User: What surface does the binder cover on this target, an unannotated protein from the Terrabacteria group?

Target: MTIHAGADNDWSVTVTQGAKRPTKAQPVSPEAVGRAVRELGDVTARDAVEAVISHAREEAARRVAELSRQLDEARTTLAALEQDV

Starting binder, an 82-residue minibinder: SNKTLTATIRLELIAYDEDDPDRPERYYLGTFERTGPASSKFKMLIALLALAILMAKAQALAAEKGIKKWSAEADIDFKENN

A model of the two together, with the target as the first chain:
């Protein structure tokens, strides 16, 4: 059994069994991953889930900060143009 | 009979070169085992567990090496015990 996962924060996998016919990529619910990890009681997997969530939170925070900066630049540009009219 | 399975999970990061996407570099992320009931439920739980560990290790290595385009792969081998 082979699981292929993409680099984006989309929890999607392609499962290959028997090496002859790869399956179509299927989305995986983060809630389903969390439930599986809790049911197994696996500390390493629990820590892994927490790390993935923390990484996603950091990425979202960086995106919010960059969008906020771009918004401020646009407001400055608009204000300058209104002064020149 | 209380049959069990041992799952052997091998993890790899697949890094793509922007100039040569047909020849990716593979990085070993680790191997580990888990044992549990010989059931389809256990296989599903292990697949989801493997995905979690795979993503965490792949993200960490990609960040460390500055890899921008990557995918990840978990190879799971199940062997029945008893």
């Amino acid at each position: 059994m082979t699981i292929h996962a993409g680099a984006d924060n989309d929890w999607s996998v392609t499962v290959t069994q028997g090496a002859k016919r790869p399956t179509k990529a299927q989305p995986v619910s983060p809630e389903a991953v969390g439930r599986a990890v809790r049911e197994l009681g696996d500390v390493t997997a629990r820590d892994a889930v927490e790390a993935v969530i923390s990484h996603a939170r950091e990425e979202a925070a960086r995106r919010v900060a960059e969008l906020s900066r771009q918004l401020d630049e646009a407001r400055t540009t608009l204000a300058a143009l209104e002064q020149d009219v | 009979s209380n049959k069990t399975l041992t799952a052997t999970i091998r993890l790899e990061l697949i890094a793509y070169d922007e100039d040569d996407p047909d020849r990716p570099e593979r990085y070993y992320l680790g191997t580990f085992e888990r044992t549990g009931p010989a059931s389809s439920k256990f296989k599903m739980l292990i697949a989801l567990l493997a995905l979690a560990i795979l993503m965490a290790k792949a993200q960490a290595l990609a960040a460390e090496k500055g890899i921008k385009k990557w995918s990840a792969e978990a190879d799971i081998d199940f062997k029945e015990n008893n």

Model: It covers an exposed strand edge, target Met1 to Ala5, and a largely nonpolar helical surface from Ala32 to His55, with target Trp11, Val13 and Val28 also in the site. The binder pairs its third strand with that edge and lays its helix across the rest. All structures and outcomes here are model predictions, so experiments could differ.

User: What does the first round's mutation, Leu49Ile, do?

Model: Leu49, on the binder's helix, touches target Leu40, Asp42 and Ala45. The variant is predicted to bind better and becomes the working design. Isoleucine keeps those contacts and adds target Ala36 and Val37, so branching nearer the backbone probably suits this patch.

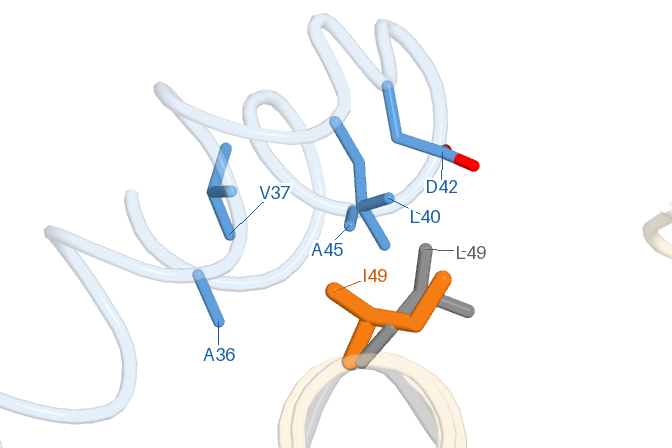
Leu49Ile beside target Ala36, Val37, Leu40 and Ala45, with the old side chain gray, the new one orange and the target blue. These views use one predicted model apiece and draw its polar contacts as dashes; the text follows the consensus of the predictions, so the two can differ.

User: And Ile49Val+Met55Ser?

Model: Ile49 covers that patch, while binder Met55 meets target Asn9, Trp11 and Val52. The pair underperforms in silico and is dropped. Valine loses target Ala36 and Leu40, and serine keeps only Trp11, adding a hydrogen bond to it. Either shortening could cost nonpolar packing.

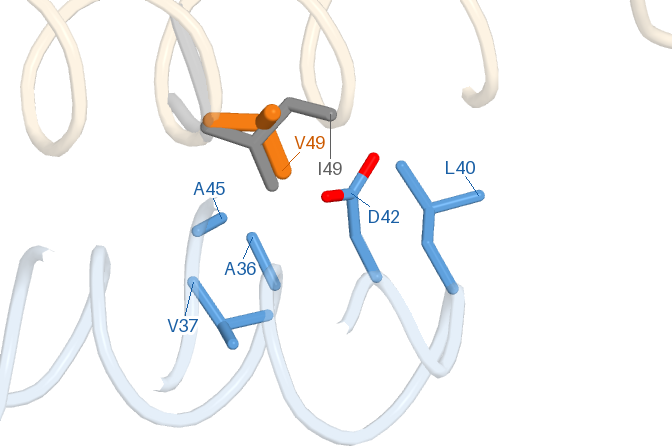
Ile49Val near target Ala36, Val37 and Leu40.

User: What about Ala72Glu, on the third strand?

Model: Ala72 forms a backbone hydrogen bond with target Ala5. Predicted binding is worse, so alanine stays. The bond survives and glutamate rests against Ala5, but binder Leu51 loses target Trp11. The longer side chain may disturb nearby packing.

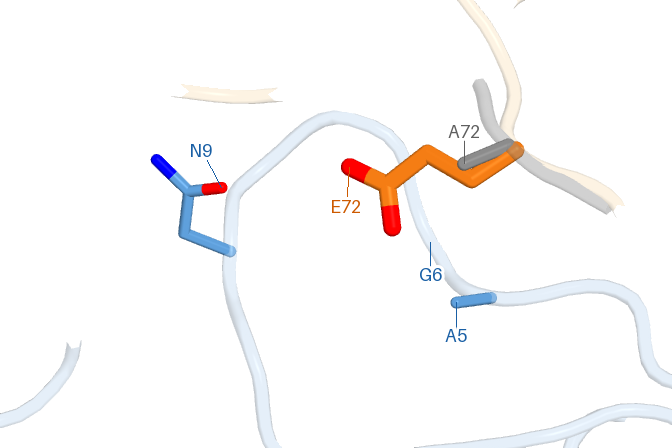
Ala72Glu with target Ala5, Gly6 and Asn9.

User: How does Ile46His+Ala74Ile fare?

Model: Ile46 grazes target Leu40, and Ala74 pairs with the backbone of target Ile3. This variant is predicted to bind far worse and is discarded. No reliable pose emerges; crowding at the paired strands is possible, but either mutation could be responsible.

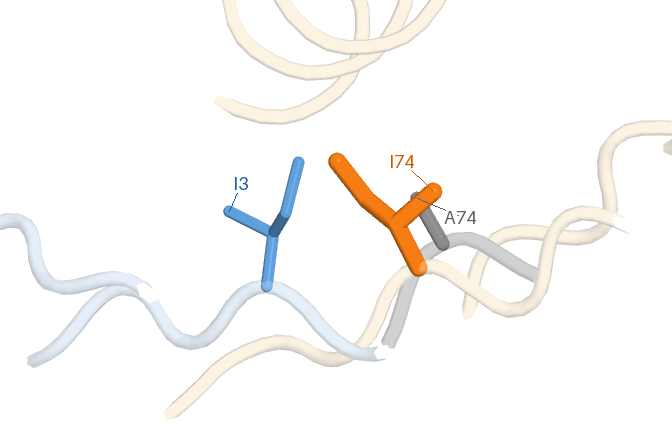
Ala74Ile next to target Ile3.

User: Does Glu73Asp matter?

Model: Glu73 touches target Thr2 and His4, hydrogen-bonding to the histidine. Predicted binding is about the same, and glutamate stays. Aspartate packs less against His4 but keeps the hydrogen bond, which may be enough.

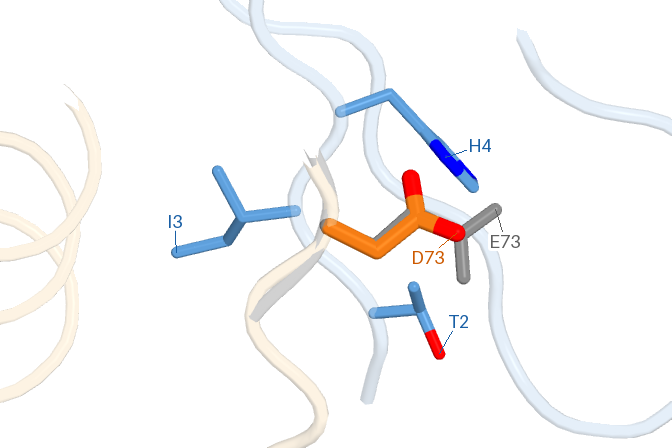
Glu73Asp with target Thr2 and His4.

User: What happens with Leu51Tyr+Ser71His?

Model: Leu51 sits against target Trp11, Val13 and Val28, and Ser71 brushes target Ala5. The pair outperforms the working design in silico, and both carry forward. Tyrosine adds target Ala5, while histidine only skims Ala5 and Gly6. The ring plausibly fills this nonpolar pocket more fully, though the effects aren't separated.

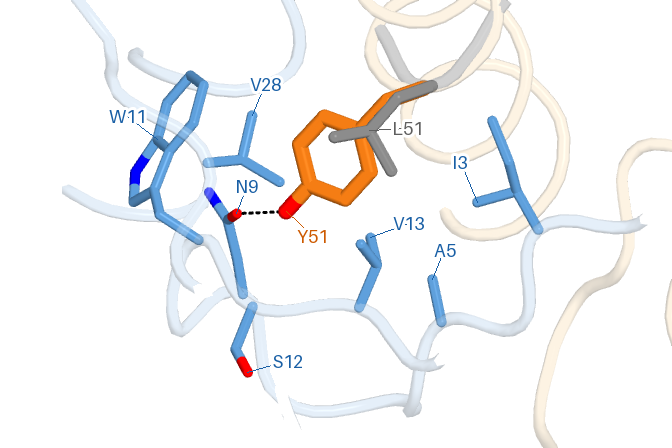
Leu51Tyr among target Ala5, Trp11, Val13 and Val28.

User: And Leu54Ser+Ala74Glu?

Model: Leu54 lightly touches target Ile3 and Ala5, beside Ala74's backbone bond to Ile3. Modelled binding is far worse, so neither is kept. The model cannot place the binder reliably. A charge beside target Ile3, or the loss of a leucine supporting the binder's fold, might explain it.

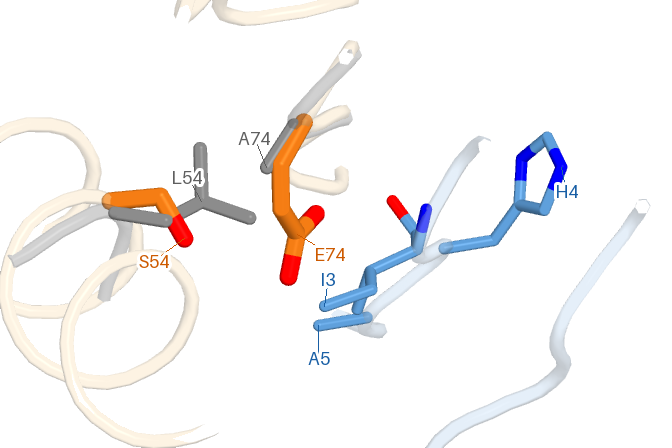
Ala74Glu+Leu54Ser overlaid on the earlier pose, near target Ile3, His4 and Ala5.

User: What about Glu64Lys+His71Lys?

Model: Glu64 has no lasting target contact, and His71 skims target Ala5 and Gly6. The variant performs about equally in silico and isn't adopted. Lys64 stays clear and Lys71 only brushes Ala5, suggesting both positions are peripheral.

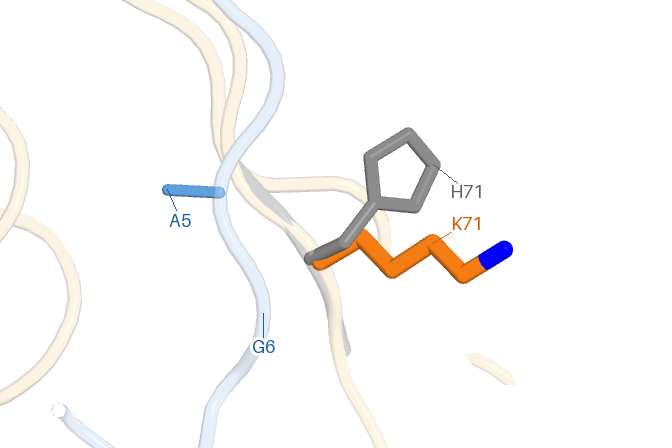
His71Lys near target Ala5 and Gly6.

User: What does Tyr51Asp+Ala72Met do?

Model: Tyr51 fills the pocket at target Trp11, and Ala72 pairs with target Ala5. Together they are predicted to bind far worse and are dropped. Aspartate hydrogen-bonds to the target Ser12 backbone but keeps only Val13 of the ring's partners, while methionine loses the Ala5 bond. Lost packing and weaker strand pairing could both contribute.

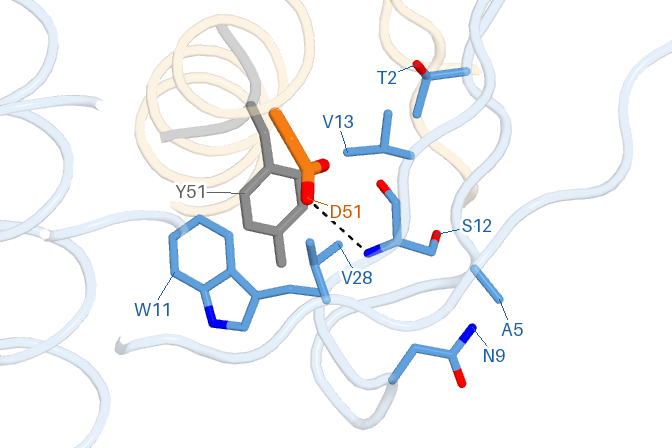
Tyr51Asp with target Ala5, Trp11, Ser12, Val13 and Val28.

User: How about Leu45Ile?

Model: Leu45 lies against target Ala36, Glu39 and Leu40. The mutation underperforms in silico, so leucine remains. Isoleucine has the same partners, leaving the result largely unexplained, although binder Phe42 does lose target Leu40.

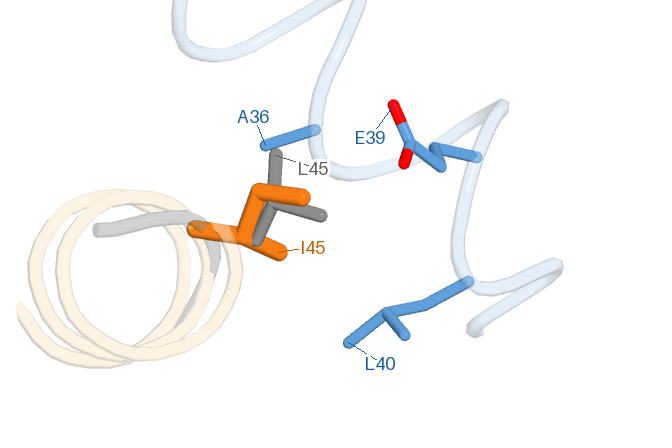
Leu45Ile against target Ala36, Glu39 and Leu40.

User: And Ala74Trp alone?

Model: Ala74 supplies the backbone bond to target Ile3. Predicted binding falls far below the working design's, and alanine stays. Tryptophan touches target Met1 and Ile3, but the backbone bonds to Ile3 and Ala5 vanish, and binder Tyr51 loses target Ala5 and Val13. Bulk here probably pries the strands apart, consistent with both earlier replacements.

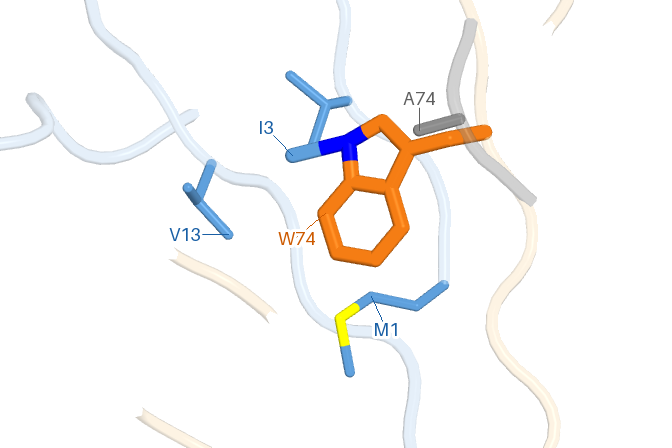
Ala74Trp with target Met1, Ile3 and Val13.

User: What comes of Ala47Leu+Glu73Asp?

Model: Ala47, on the helix, hardly reaches target Ile3, and Glu73 meets target Thr2 and His4. This pair is predicted to bind better and joins the working design. Leucine packs against target Met1 and Ile3, though binder Phe78 loses Met1; aspartate keeps glutamate's contacts. Since Glu73Asp alone changed little earlier, leucine's nonpolar reach is the likelier cause.

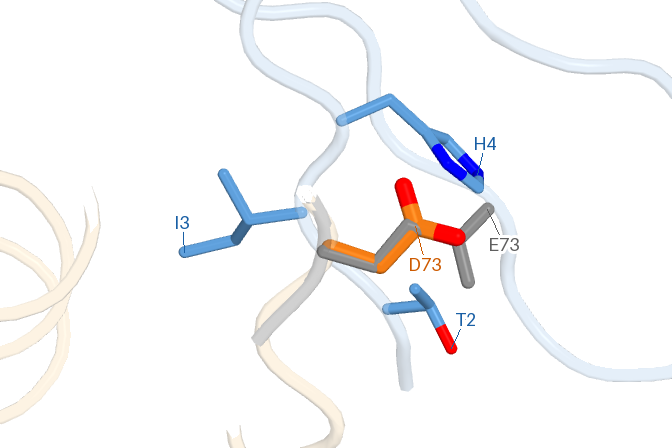
Glu73Asp beside target Thr2, Ile3 and His4.

User: And Ile49Leu+Asp75His?

Model: Ile49 now touches target Ala36, Val37, Leu40 and Ala45, while Asp75 grazes target Met1 and Thr2. The variant underperforms by a wide margin in silico and is set aside. Histidine hydrogen-bonds to Thr2, but leucine gives up Ala36 and Val37. That mirrors the first round, though histidine may share the blame.

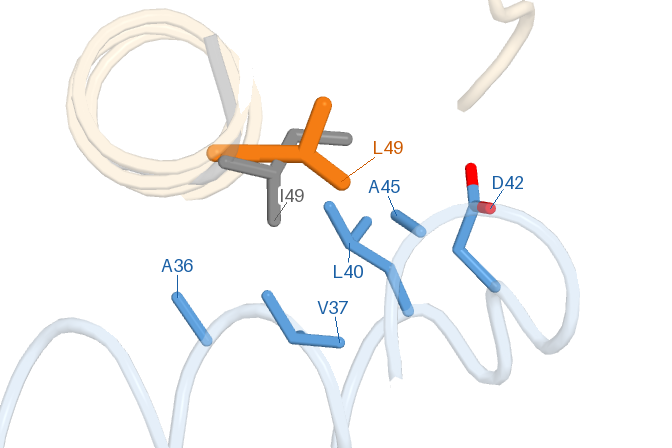
Ile49Leu near target Ala36, Val37, Leu40 and Ala45.

User: What about Leu47Glu+Leu48Val?

Model: Leu47 covers target Met1 and Ile3, and Leu48 covers target Ala32, Val33 and Ala36. The model predicts far worse binding, so both leucines stay. No dependable pose results. Glutamate would bring charge to a greasy surface, and valine may be too short.

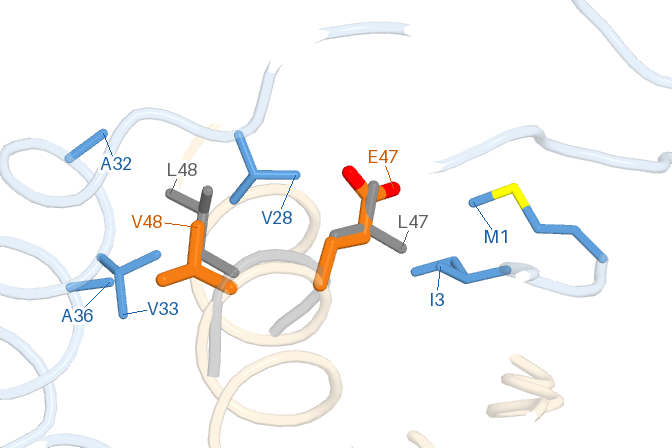
Leu47Glu+Leu48Val overlaid on the earlier pose, with target Met1, Ile3, Ala32, Val33 and Ala36.

User: How does Ile49Lys do?

Model: Ile49 occupies the patch around target Val37. Lysine is predicted to bind far worse and is rejected. Its complex is too uncertain to read, but burying a charge there is probably costly, even with target Asp42 nearby.

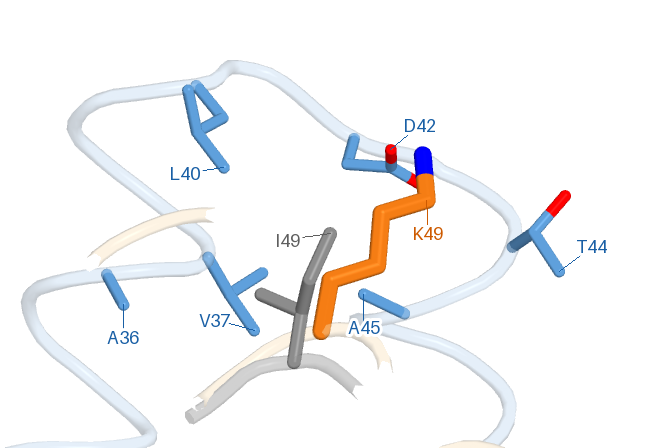
Ile49Lys overlaid on the earlier pose, near target Val37, Leu40 and Asp42.

User: And Ile49Thr+Asp75Gln?

Model: Again Ile49 starts on that patch, with Asp75 skimming target Met1 and Thr2. The pair underperforms in silico, leaving the working design unchanged. Threonine retains only target Leu40, binder Ile53 loses target Thr44 and Ala48, and glutamine still just skims. Threonine is branched like isoleucine, but probably too small and polar.

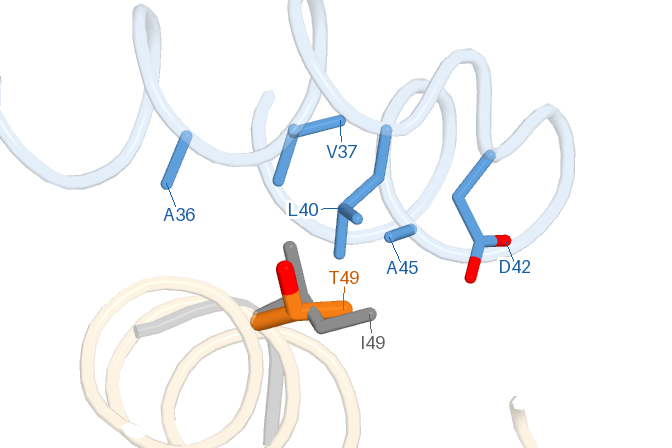
Ile49Thr with target Ala36, Val37, Leu40 and Ala45.

User: What does Leu48Trp do?

Model: Leu48 rests on target Ala32, Val33 and Ala36. Computed binding is far worse, so leucine is retained. There is no trustworthy pose, but tryptophan likely needs more room than the two helices leave.

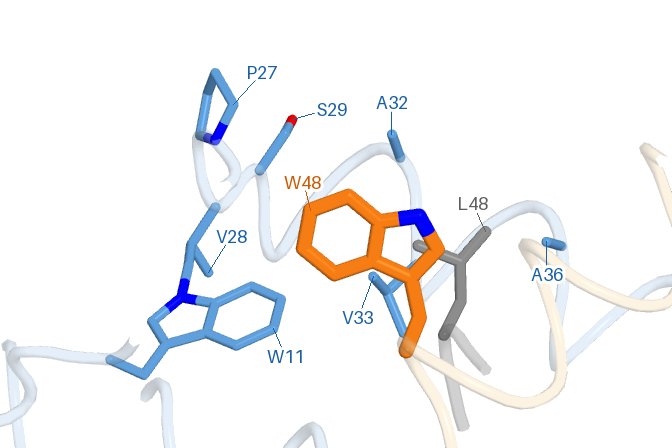
Leu48Trp near target Val28, Ala32, Val33 and Ala36.

User: How about Ile49Met+Tyr51Ile?

Model: Ile49 holds its usual patch, and Tyr51 fills its pocket, here also hydrogen-bonding to the target Trp11 backbone. The variant greatly underperforms in silico and isn't kept. Methionine misses target Ala36 and Val37, while Ile51 gains target Ile3 but loses Ala5 and Trp11. Both are nonpolar, so shape seems to matter too.

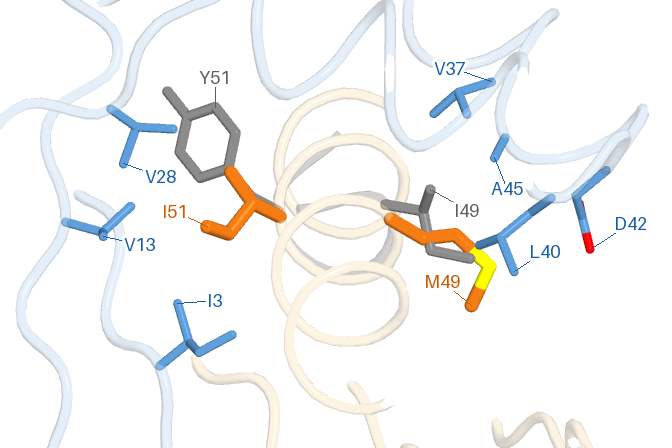
Ile49Met+Tyr51Ile with target Ile3, Val13, Val28, Val37 and Leu40.

User: And Gln59Asn+Asp73Glu?

Model: Gln59 touches target His55, and Asp73 meets target Thr2 and His4. Predicted binding is essentially unchanged, so the working design stands. Both keep their partners, and asparagine adds a hydrogen bond to target Asn9, perhaps too exposed to count for much.

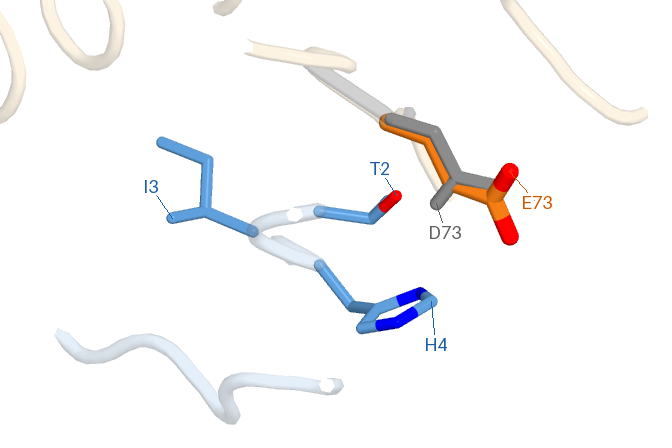
Asp73Glu beside target Thr2 and His4.

User: Which design comes out best?

Model: The one carrying Ala47Leu+Leu49Ile+Leu51Tyr+Ser71His+Glu73Asp. It is predicted to bind far better than the start, with a confidently modelled interface.

Final binder: SNKTLTATIRLELIAYDEDDPDRPERYYLGTFERTGPASSKFKMLILLIAYAILMAKAQALAAEKGIKKWHADADIDFKENN

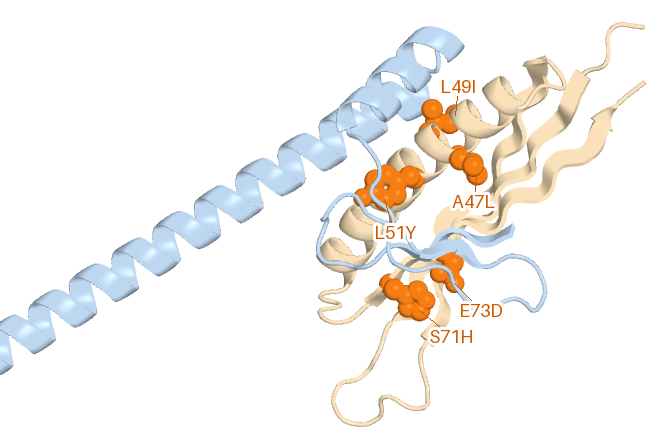
The final complex, with the target pale blue, the binder pale orange and the changed side chains as orange spheres.

User: So what does this target want from a binder?

Model: The predictions favor a closely fitted nonpolar helix beside an intact strand pairing. On the binder's helix, that means isoleucine at 49 reaching target Ala36 and Val37, leucines at 45 and 48 along the same target helix, and probably leucine at 47 over target Met1 and Ile3 and tyrosine at 51 against target Trp11.

On the strand, they favor alanines at 72 and 74, whose backbones pair with target Ala5 and Ile3. Either acid at 73 serves target His4, and binder positions 59, 64 and 71 appear tolerant. Salt bridges from binder Arg34 and Lys41 to target Asp42 and Glu39 persist, though their contribution is untested.

The predictions argue against charge on the nonpolar face, shorter side chains at 49, and extra bulk at 48, 72 or 74.